The target is a bacterial CopC domain-containing protein.

Target sequence: MPQMKKLLIAAFTASFAFAGQAFAHAHLKSAVPATGGTVKEVPSELDLTFTEGLNLKFSGVTVTGPDKTVVKTGEAMLMKGNTTLMIPVTDKLAAGKYTVEWHVLSTDGHKTNGTYSFTVAP

Starting minibinder sequence: QSEAEEEEEQYERNLEQILEIIRRIREELRRGGSEEAAEQLIRMYRIYYRLLREFREWREENQ

Predicted starting complex, target first:
Amino acid sequence: MPQMKKLLIAAFTASFAFAGQAFAHAHLKSAVPATGGTVKEVPSELDLTFTEGLNLKFSGVTVTGPDKTVVKTGEAMLMKGNTTLMIPVTDKLAAGKYTVEWHVLSTDGHKTNGTYSFTVAP
Amino acid sequence: QSEAEEEEEQYERNLEQILEIIRRIREELRRGGSEEAAEQLIRMYRIYYRLLREFREWREENQ
Repeated sequence: MPQMKKLLIAAFTASFAFAGQAFAHAHLKSAVPATGGTVKEVPSELDLTFTEGLNLKFSGVTVTGPDKTVVKTGEAMLMKGNTTLMIPVTDKLAAGKYTVEWHVLSTDGHKTNGTYSFTVAP
Repeated sequence: QSEAEEEEEQYERNLEQILEIIRRIREELRRGGSEEAAEQLIRMYRIYYRLLREFREWREENQ
């Protein structure tokens, strides 16, 4: 029996196991503005959509501007079956790169966090 | 309390939160305001009407 076939079966099995573990934690699935994206207009809000439902009380976002100051926002809200965290932007956003730091608690009780950026370029 | 009732209350809370931000900006405008405050108000109304539309669509699906 070829050694190559045994390796492929083992690799497939290991990959399947990792995929199952990924479903236990909330991961950022998409954002508006997009992660790494550029927008011409100041967004009215940030939308962060996750792979799992969230507990709002222990979830949040901090937005930092290109001058490293914290951007003023309204309180976060849950939307779309508790998988989307929406953050109203209540500050003026100058041109530049913005850093979004997020932390969330999934309804399954797992904490995750991450960081991404977007750019405002009128 | 059912899941539908909890979701309806979440929509209502979200709308109230946006309306509170709007009230504060409108008060700022009454006290002398700025072009920046007026632009912020337009953006918050955009969110408010989007949430209203989403709530209406949700209610149609959850008759």

All structures here are models, and every effect on binding is a computed estimate that no experiment has tested.

Q: In which direction does the binder edit M44→T shift affinity for the target?

A: Neither; predicted affinity is about the same, so the starting sequence remains the working design. On helix 2, M44 only grazes the target's S44, P88, V89 and T90, and threonine grazes just T90. Hydrogen bonds are gained and lost nearby, and these may offset one another.

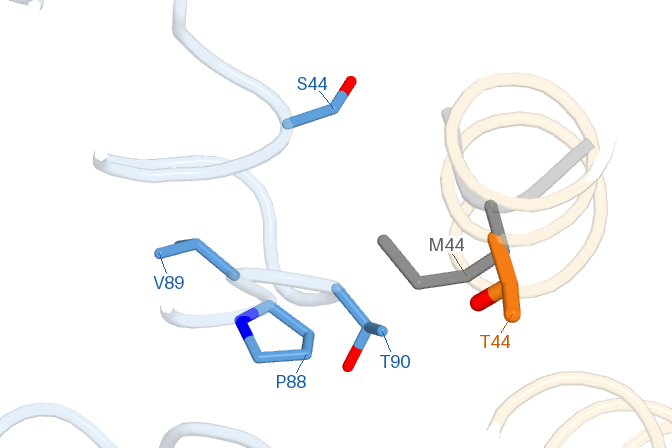
M44→T beside target S44, P88, V89 and T90, with the old side chain gray, the new one orange and target residues blue. The close-ups each come from a single predicted structure, whose polar contacts are dashed; the text follows the consensus of the predictions, so the two can differ.

Q: How does the mutant with I21→K and R43→V compare with the working design?

A: It is predicted to underperform. Before the edits, I21 on helix 1 rests against target P88 and T90, and R43 on helix 2 against target S44. The mutant cannot be placed reliably on the target. Putting a charge in a nonpolar contact could be costly, as could losing arginine's reach.

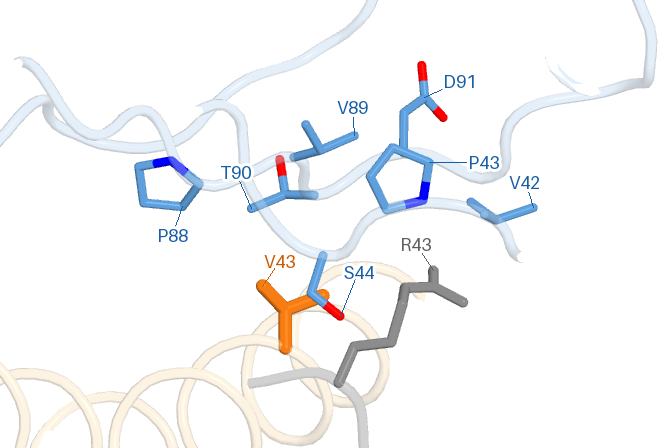
R43→V among target V42, P43, S44, P88, V89, T90 and D91.

Q: Is R50→E a good or a bad idea for binding?

A: A bad idea in the model, where binding drops. R50 on helix 2 forms a salt bridge with target E45, and the mutant has no dependable binding arrangement. Reversing the charge probably turns that attraction into repulsion.

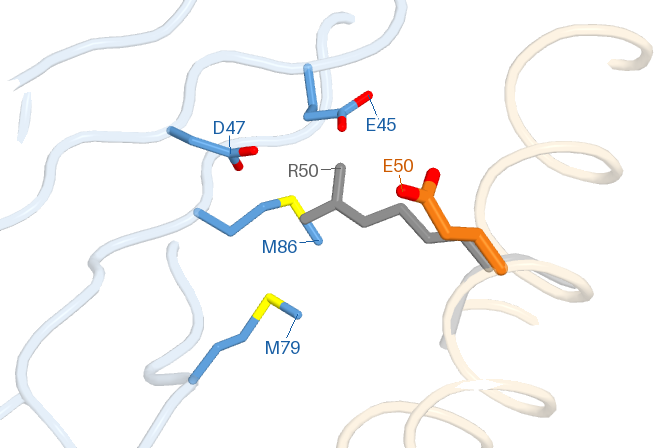
R50→E, overlaid on the earlier pose, with target E45, D47, M79 and M86.

Q: Does binding to the target drop with L51→P?

A: Yes, predicted binding drops sharply. L51 makes a hydrophobic contact with target M79, whereas the mutant's placement is uncertain. Proline lacks the backbone hydrogen that helical bonding needs, so it may distort helix 2 as well as removing that contact.

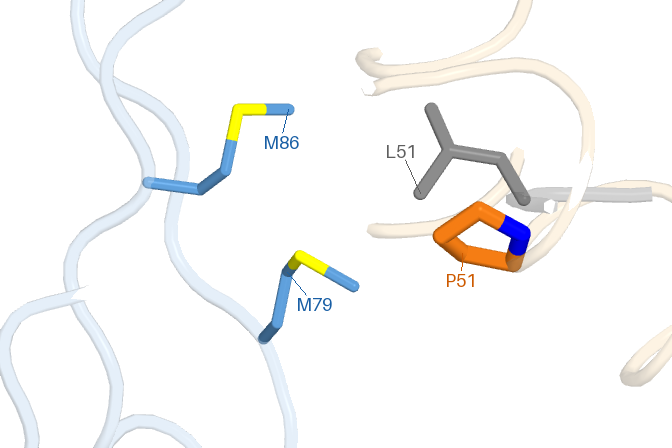
L51→P, overlaid on the earlier pose, with target M79 and M86.

Q: Is E36→D with R50→Q affinity-enhancing, affinity-reducing or neutral?

A: Affinity-reducing, by prediction. On helix 2, E36 lies near the similarly charged target D91, while R50 pairs with target E45. Aspartate keeps the negative charge at 36, and neutral glutamine cannot form a salt bridge at 50. The latter is a plausible cause, but the edits come together and yield no trustworthy complex.

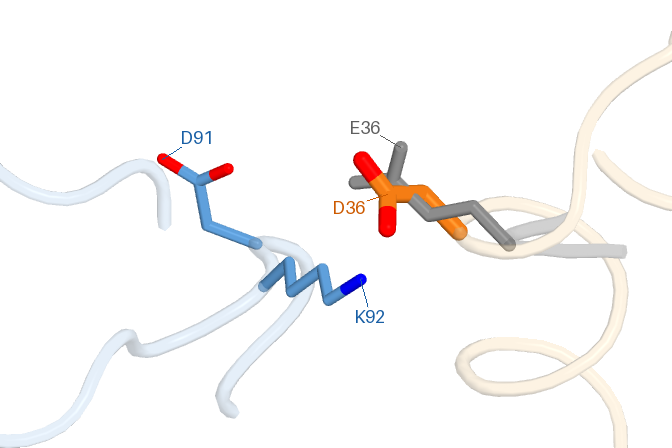
E36→D, overlaid on the earlier pose, with target D91 and K92.

Q: If Q40→E is made, is the result a stronger or a weaker binder?

A: A stronger one in the model, and it becomes the working design. Q40 on helix 2 leans on target T90 and hydrogen-bonds to its backbone; glutamate keeps only the packing. Elsewhere, binder R50 gains contact with target M79, while binder I18 leaves target M77 and binder R46 loses its hydrogen bond to target S44. These shifts do not clearly explain the gain.

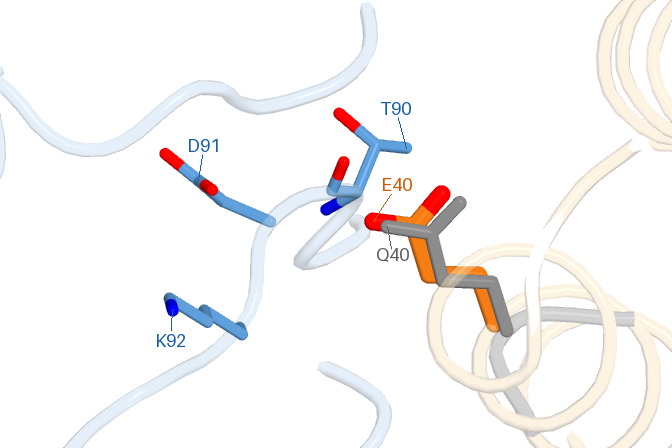
Q40→E beside target T90, D91 and K92.

Q: Which way do Q17→K and E28→K together move affinity?

A: Upward, the model predicts, and both helix 1 edits join the working design. Q17 lies against target M77. Lysine keeps that contact, reaches target E75 to pack and form a salt bridge, and hydrogen-bonds to the backbone of target A76. Its long, positively tipped chain seems well suited to a methionine beside an acidic loop. Residue 28 makes no lasting target contact in either form, though its charge reversal may still contribute.

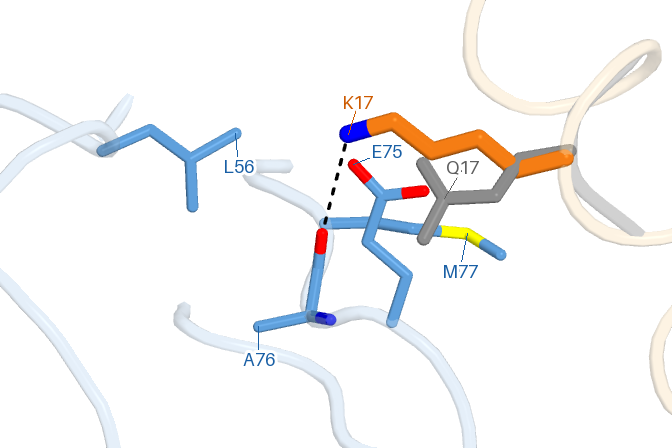
Q17→K beside target L56, E75, A76 and M77.

Q: How does N14→L with I47→N fare against the working design?

A: It is expected to fall far short. N14 on helix 1 touches target M77 and hydrogen-bonds to the backbone of target L78, while I47 on helix 2 nestles among target S44, E45, M86 and P88. Neither replacement stays in contact, and the binder sits differently. Leucine cannot make the side-chain hydrogen bond and asparagine is a poor substitute for nonpolar packing, so either could be responsible.

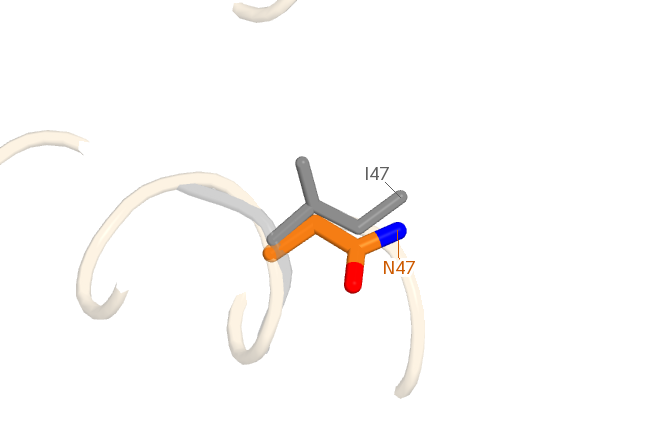
I47→N, with the old binder overlaid on the new pose and no target residue near enough to draw.

Q: E54→Y: good idea or bad idea for binding?

A: A bad idea, with a large predicted loss. E54 on helix 2 forms a salt bridge with target K80, whereas tyrosine lies against target M79. Other contacts shift too: binder E39 pairs with target K92, and binder Q10 loses its hydrogen bond to target N82. Aromatic packing apparently cannot replace the charge pair.

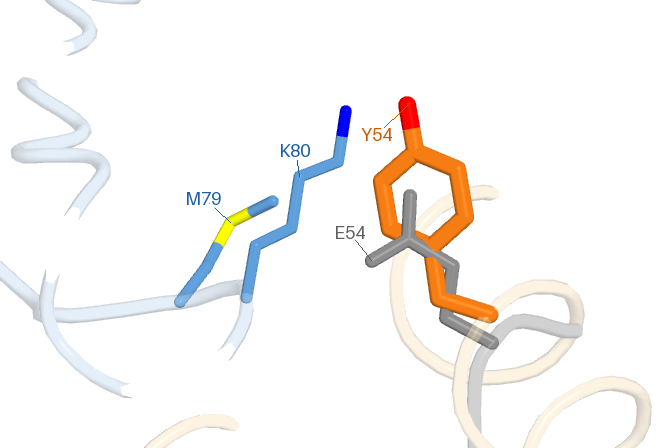
E54→Y beside target M79 and K80.

Q: Does binding fall when R46→V is combined with R50→F?

A: Yes, computed binding falls steeply. On helix 2, R46 merely brushes target S44, but R50 now forms salt bridges with target E45 and D47 and lies along M79. The mutant's position on the target is unresolved. Phenylalanine offers those acids no charge partner, which is the likelier cause, although valine could also weaken the helix.

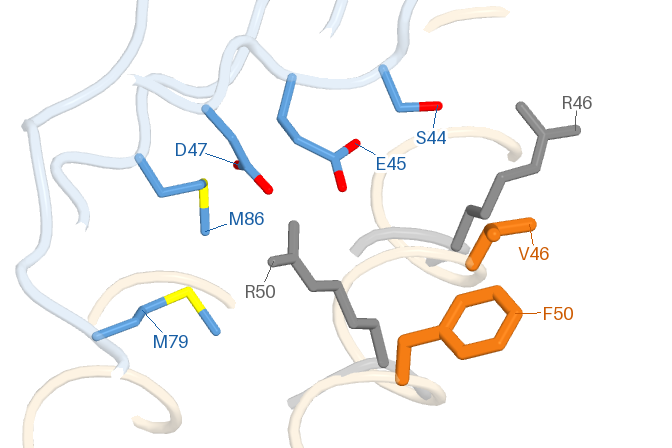
R50→F and R46→V, overlaid on the earlier pose, with target S44, E45, D47, M79 and M86.

Q: Would you class K17→M with R50→N as enhancing, reducing or neutral for affinity?

A: Strongly reducing, according to the model. Methionine still rests on target E75 and M77 but lacks lysine's salt bridge and backbone hydrogen bond. The short, neutral asparagine gives up arginine's hold on target E45, D47 and M79, and the binder adopts another pose. Removing positive charge from both helices probably spoils the match to these acidic patches.

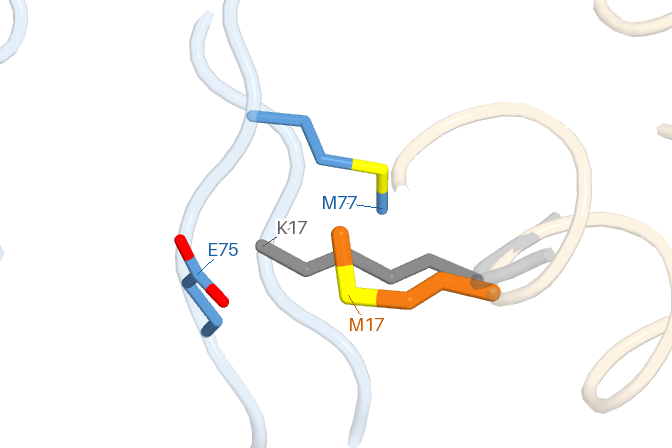
K17→M with target E75 and M77, the old binder overlaid on the new pose.

Q: With E40→H and I47→L, would you call the binder stronger or weaker?

A: Much weaker, by prediction. Histidine touches target T90 as glutamate does, and leucine keeps target E45 and M86 but loses S44 and P88. Binder K17 also loses its hydrogen bond to target A76, and binder R50 its contact with target M79. Leucine branches farther from the backbone than isoleucine and may fit poorly, but its effect cannot be separated from histidine's.

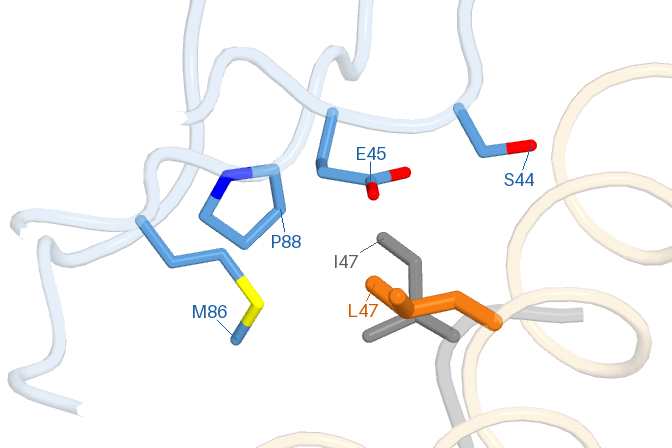
I47→L among target S44, E45, M86 and P88.

Q: In which direction does affinity go with I47→A and R50→H?

A: Downward, and the predicted drop is large. Alanine only skims target S44, E45 and M86, where isoleucine packs. Histidine scarcely reaches target E45, and arginine's salt bridges disappear. Both replacements seem too short for their sites, and new salt bridges from binder E39 and E40 to target K92 and K72, respectively, apparently do not compensate.

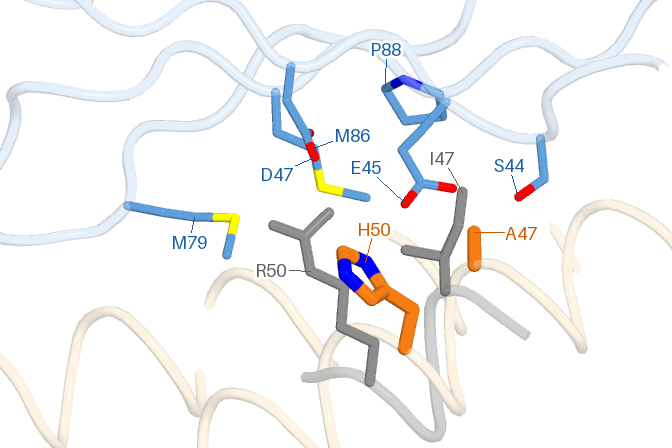
I47→A and R50→H with target S44, E45, D47, M79, M86 and P88.

Q: How does the mutant with E40→A and I47→V measure up to the working design?

A: It is predicted to outperform it, and both edits are carried forward. Alanine retains only slight contact with target T90, while valine keeps target S44, E45 and M86 but not P88. Binder I18 now meets target P88, binder L51 meets target M86, and binder R43 hydrogen-bonds to the backbone of target V89. Smaller side chains may let these neighbors settle in, with valine preserving isoleucine's branching, but neither edit can be credited alone.

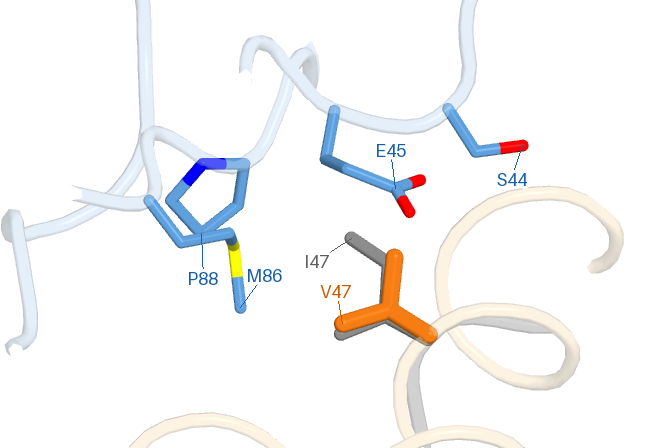
I47→V among target S44, E45, M86 and P88.

Q: Is pairing E3→P with R46→K a good or a bad idea for binding?

A: Neither, really; modeled binding holds steady and the edits are not kept. Residue 3, at the start of helix 1, has no persistent target contact before or after. Lysine at 46 grazes target S44 just as arginine does. Both positions appear peripheral.

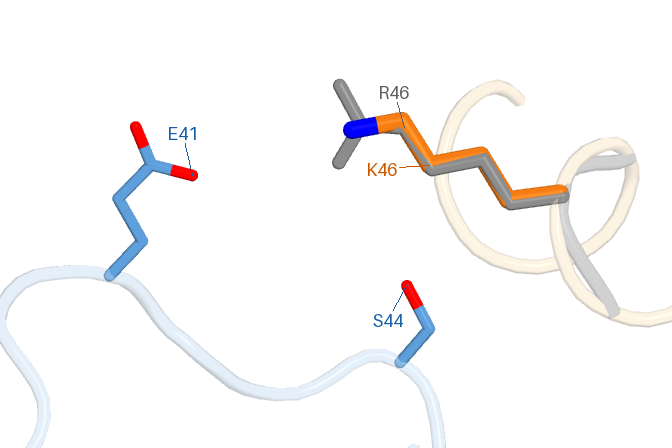
R46→K beside target E41 and S44.

Q: Does the mutant with K17→R and L51→A lose binding?

A: Yes, it is expected to bind less well. Arginine keeps target M77 but loses lysine's links to E75 and the A76 backbone. Leucine covers target M79 and M86, whereas alanine hardly reaches M79. The lost hydrophobic packing is a reasonable explanation, with a possible share from position 17.

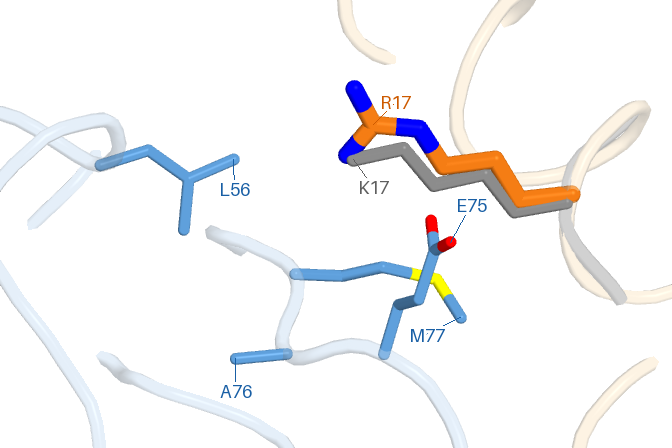
K17→R with target L56, E75, A76 and M77, the old binder overlaid on the new pose.

Q: Does K17→Q with A40→Q count as affinity-enhancing, affinity-reducing or neutral?

A: Affinity-reducing in the model. Both edits restore starting residues. Q17 touches target M77 without lysine's bonds to E75 and A76, while Q40 regains its packing and backbone hydrogen bond with target T90. The result agrees with the earlier gains on replacing these glutamines, and suggests that a recovered hydrogen bond need not improve a design.

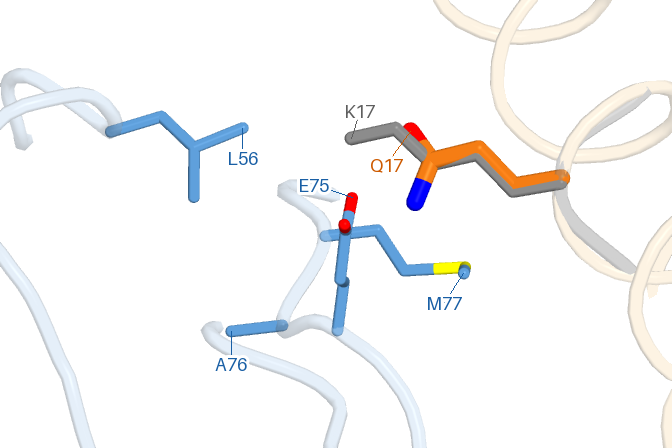
K17→Q beside target L56, E75, A76 and M77.

Q: If N14→R and M44→Y are made, is the binder stronger or weaker?

A: Far weaker, the model suggests. In the working design, N14 contacts target M77 and the L78 backbone, and M44 now sits against target P88. No reliable complex emerges for the mutant. Both replacements are bulkier and may crowd the interface, though neither is tested alone.

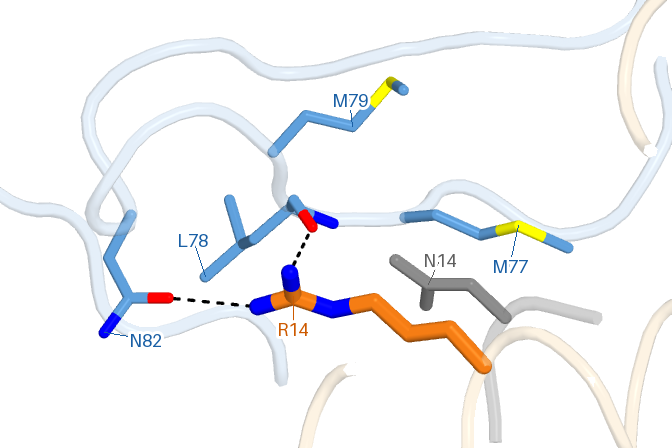
N14→R beside target M77, L78, M79 and N82.

Q: Which way does affinity shift with K17→R and I18→V?

A: Neither way; computed affinity is about unchanged, and the working design stays. Arginine keeps the hydrogen bond to the target's A76 backbone but loses lysine's packing and its salt bridge with target E75. Valine on helix 1 touches target M77, where isoleucine also touches P88. The contacts do not explain why these losses are tolerated, but the result hints that L51→A drives the earlier decline seen with K17→R.

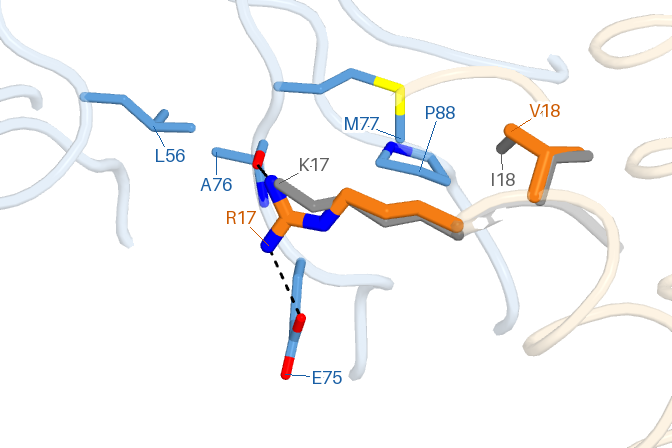
K17→R and I18→V with target L56, E75, A76, M77 and P88.

The best design overall carries Q17→K, E28→K, Q40→A (by way of glutamate) and I47→V, and is predicted to bind far better than the start.

Final sequence: QSEAEEEEEQYERNLEKILEIIRRIREKLRRGGSEEAAEALIRMYRVYYRLLREFREWREENQ

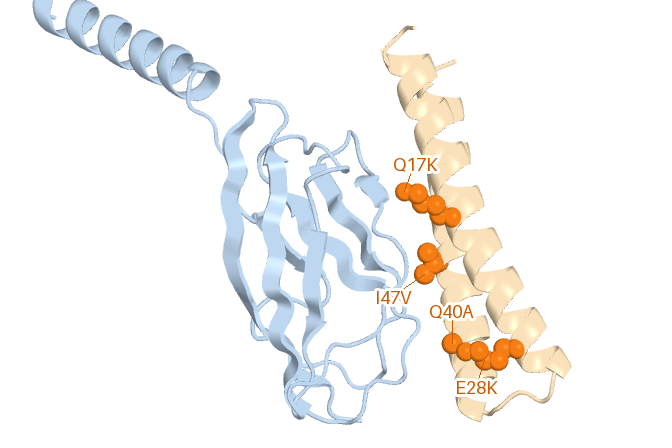
The final complex, with the target pale blue, the binder pale orange and side chains that differ from the start as orange spheres.

The predictions favor a binder that covers the target's nonpolar M77, M79, M86 and P88 and matches the charges around them. On helix 2, that means arginine at 50 facing target E45 and D47, glutamate at 54 facing target K80, leucine at 51, and a compact, beta-branched side chain such as valine at 47. Binder M44 adds packing against target P88, and binder R43 reaches the backbone of target V89 and D91. At 40, glutamate does better than glutamine, and alanine does better still when paired with V47.

On helix 1, the models favor asparagine at 14 to hydrogen-bond with the target's L78 backbone, nonpolar residues at 18 and 21, and a long, positive side chain at 17 near target E75 and A76. Lysine fills that role, and arginine is comparable alongside V18.

The predictions argue against proline at 51 within helix 2, tyrosine in place of E54, and above all the removal of R50, since every mutant lacking it fares worse. On the less certain evidence of paired edits, they also disfavor replacing N14, putting a charge at 21, enlarging 44 to tyrosine, shrinking 51 to alanine, and using asparagine, alanine or leucine at 47.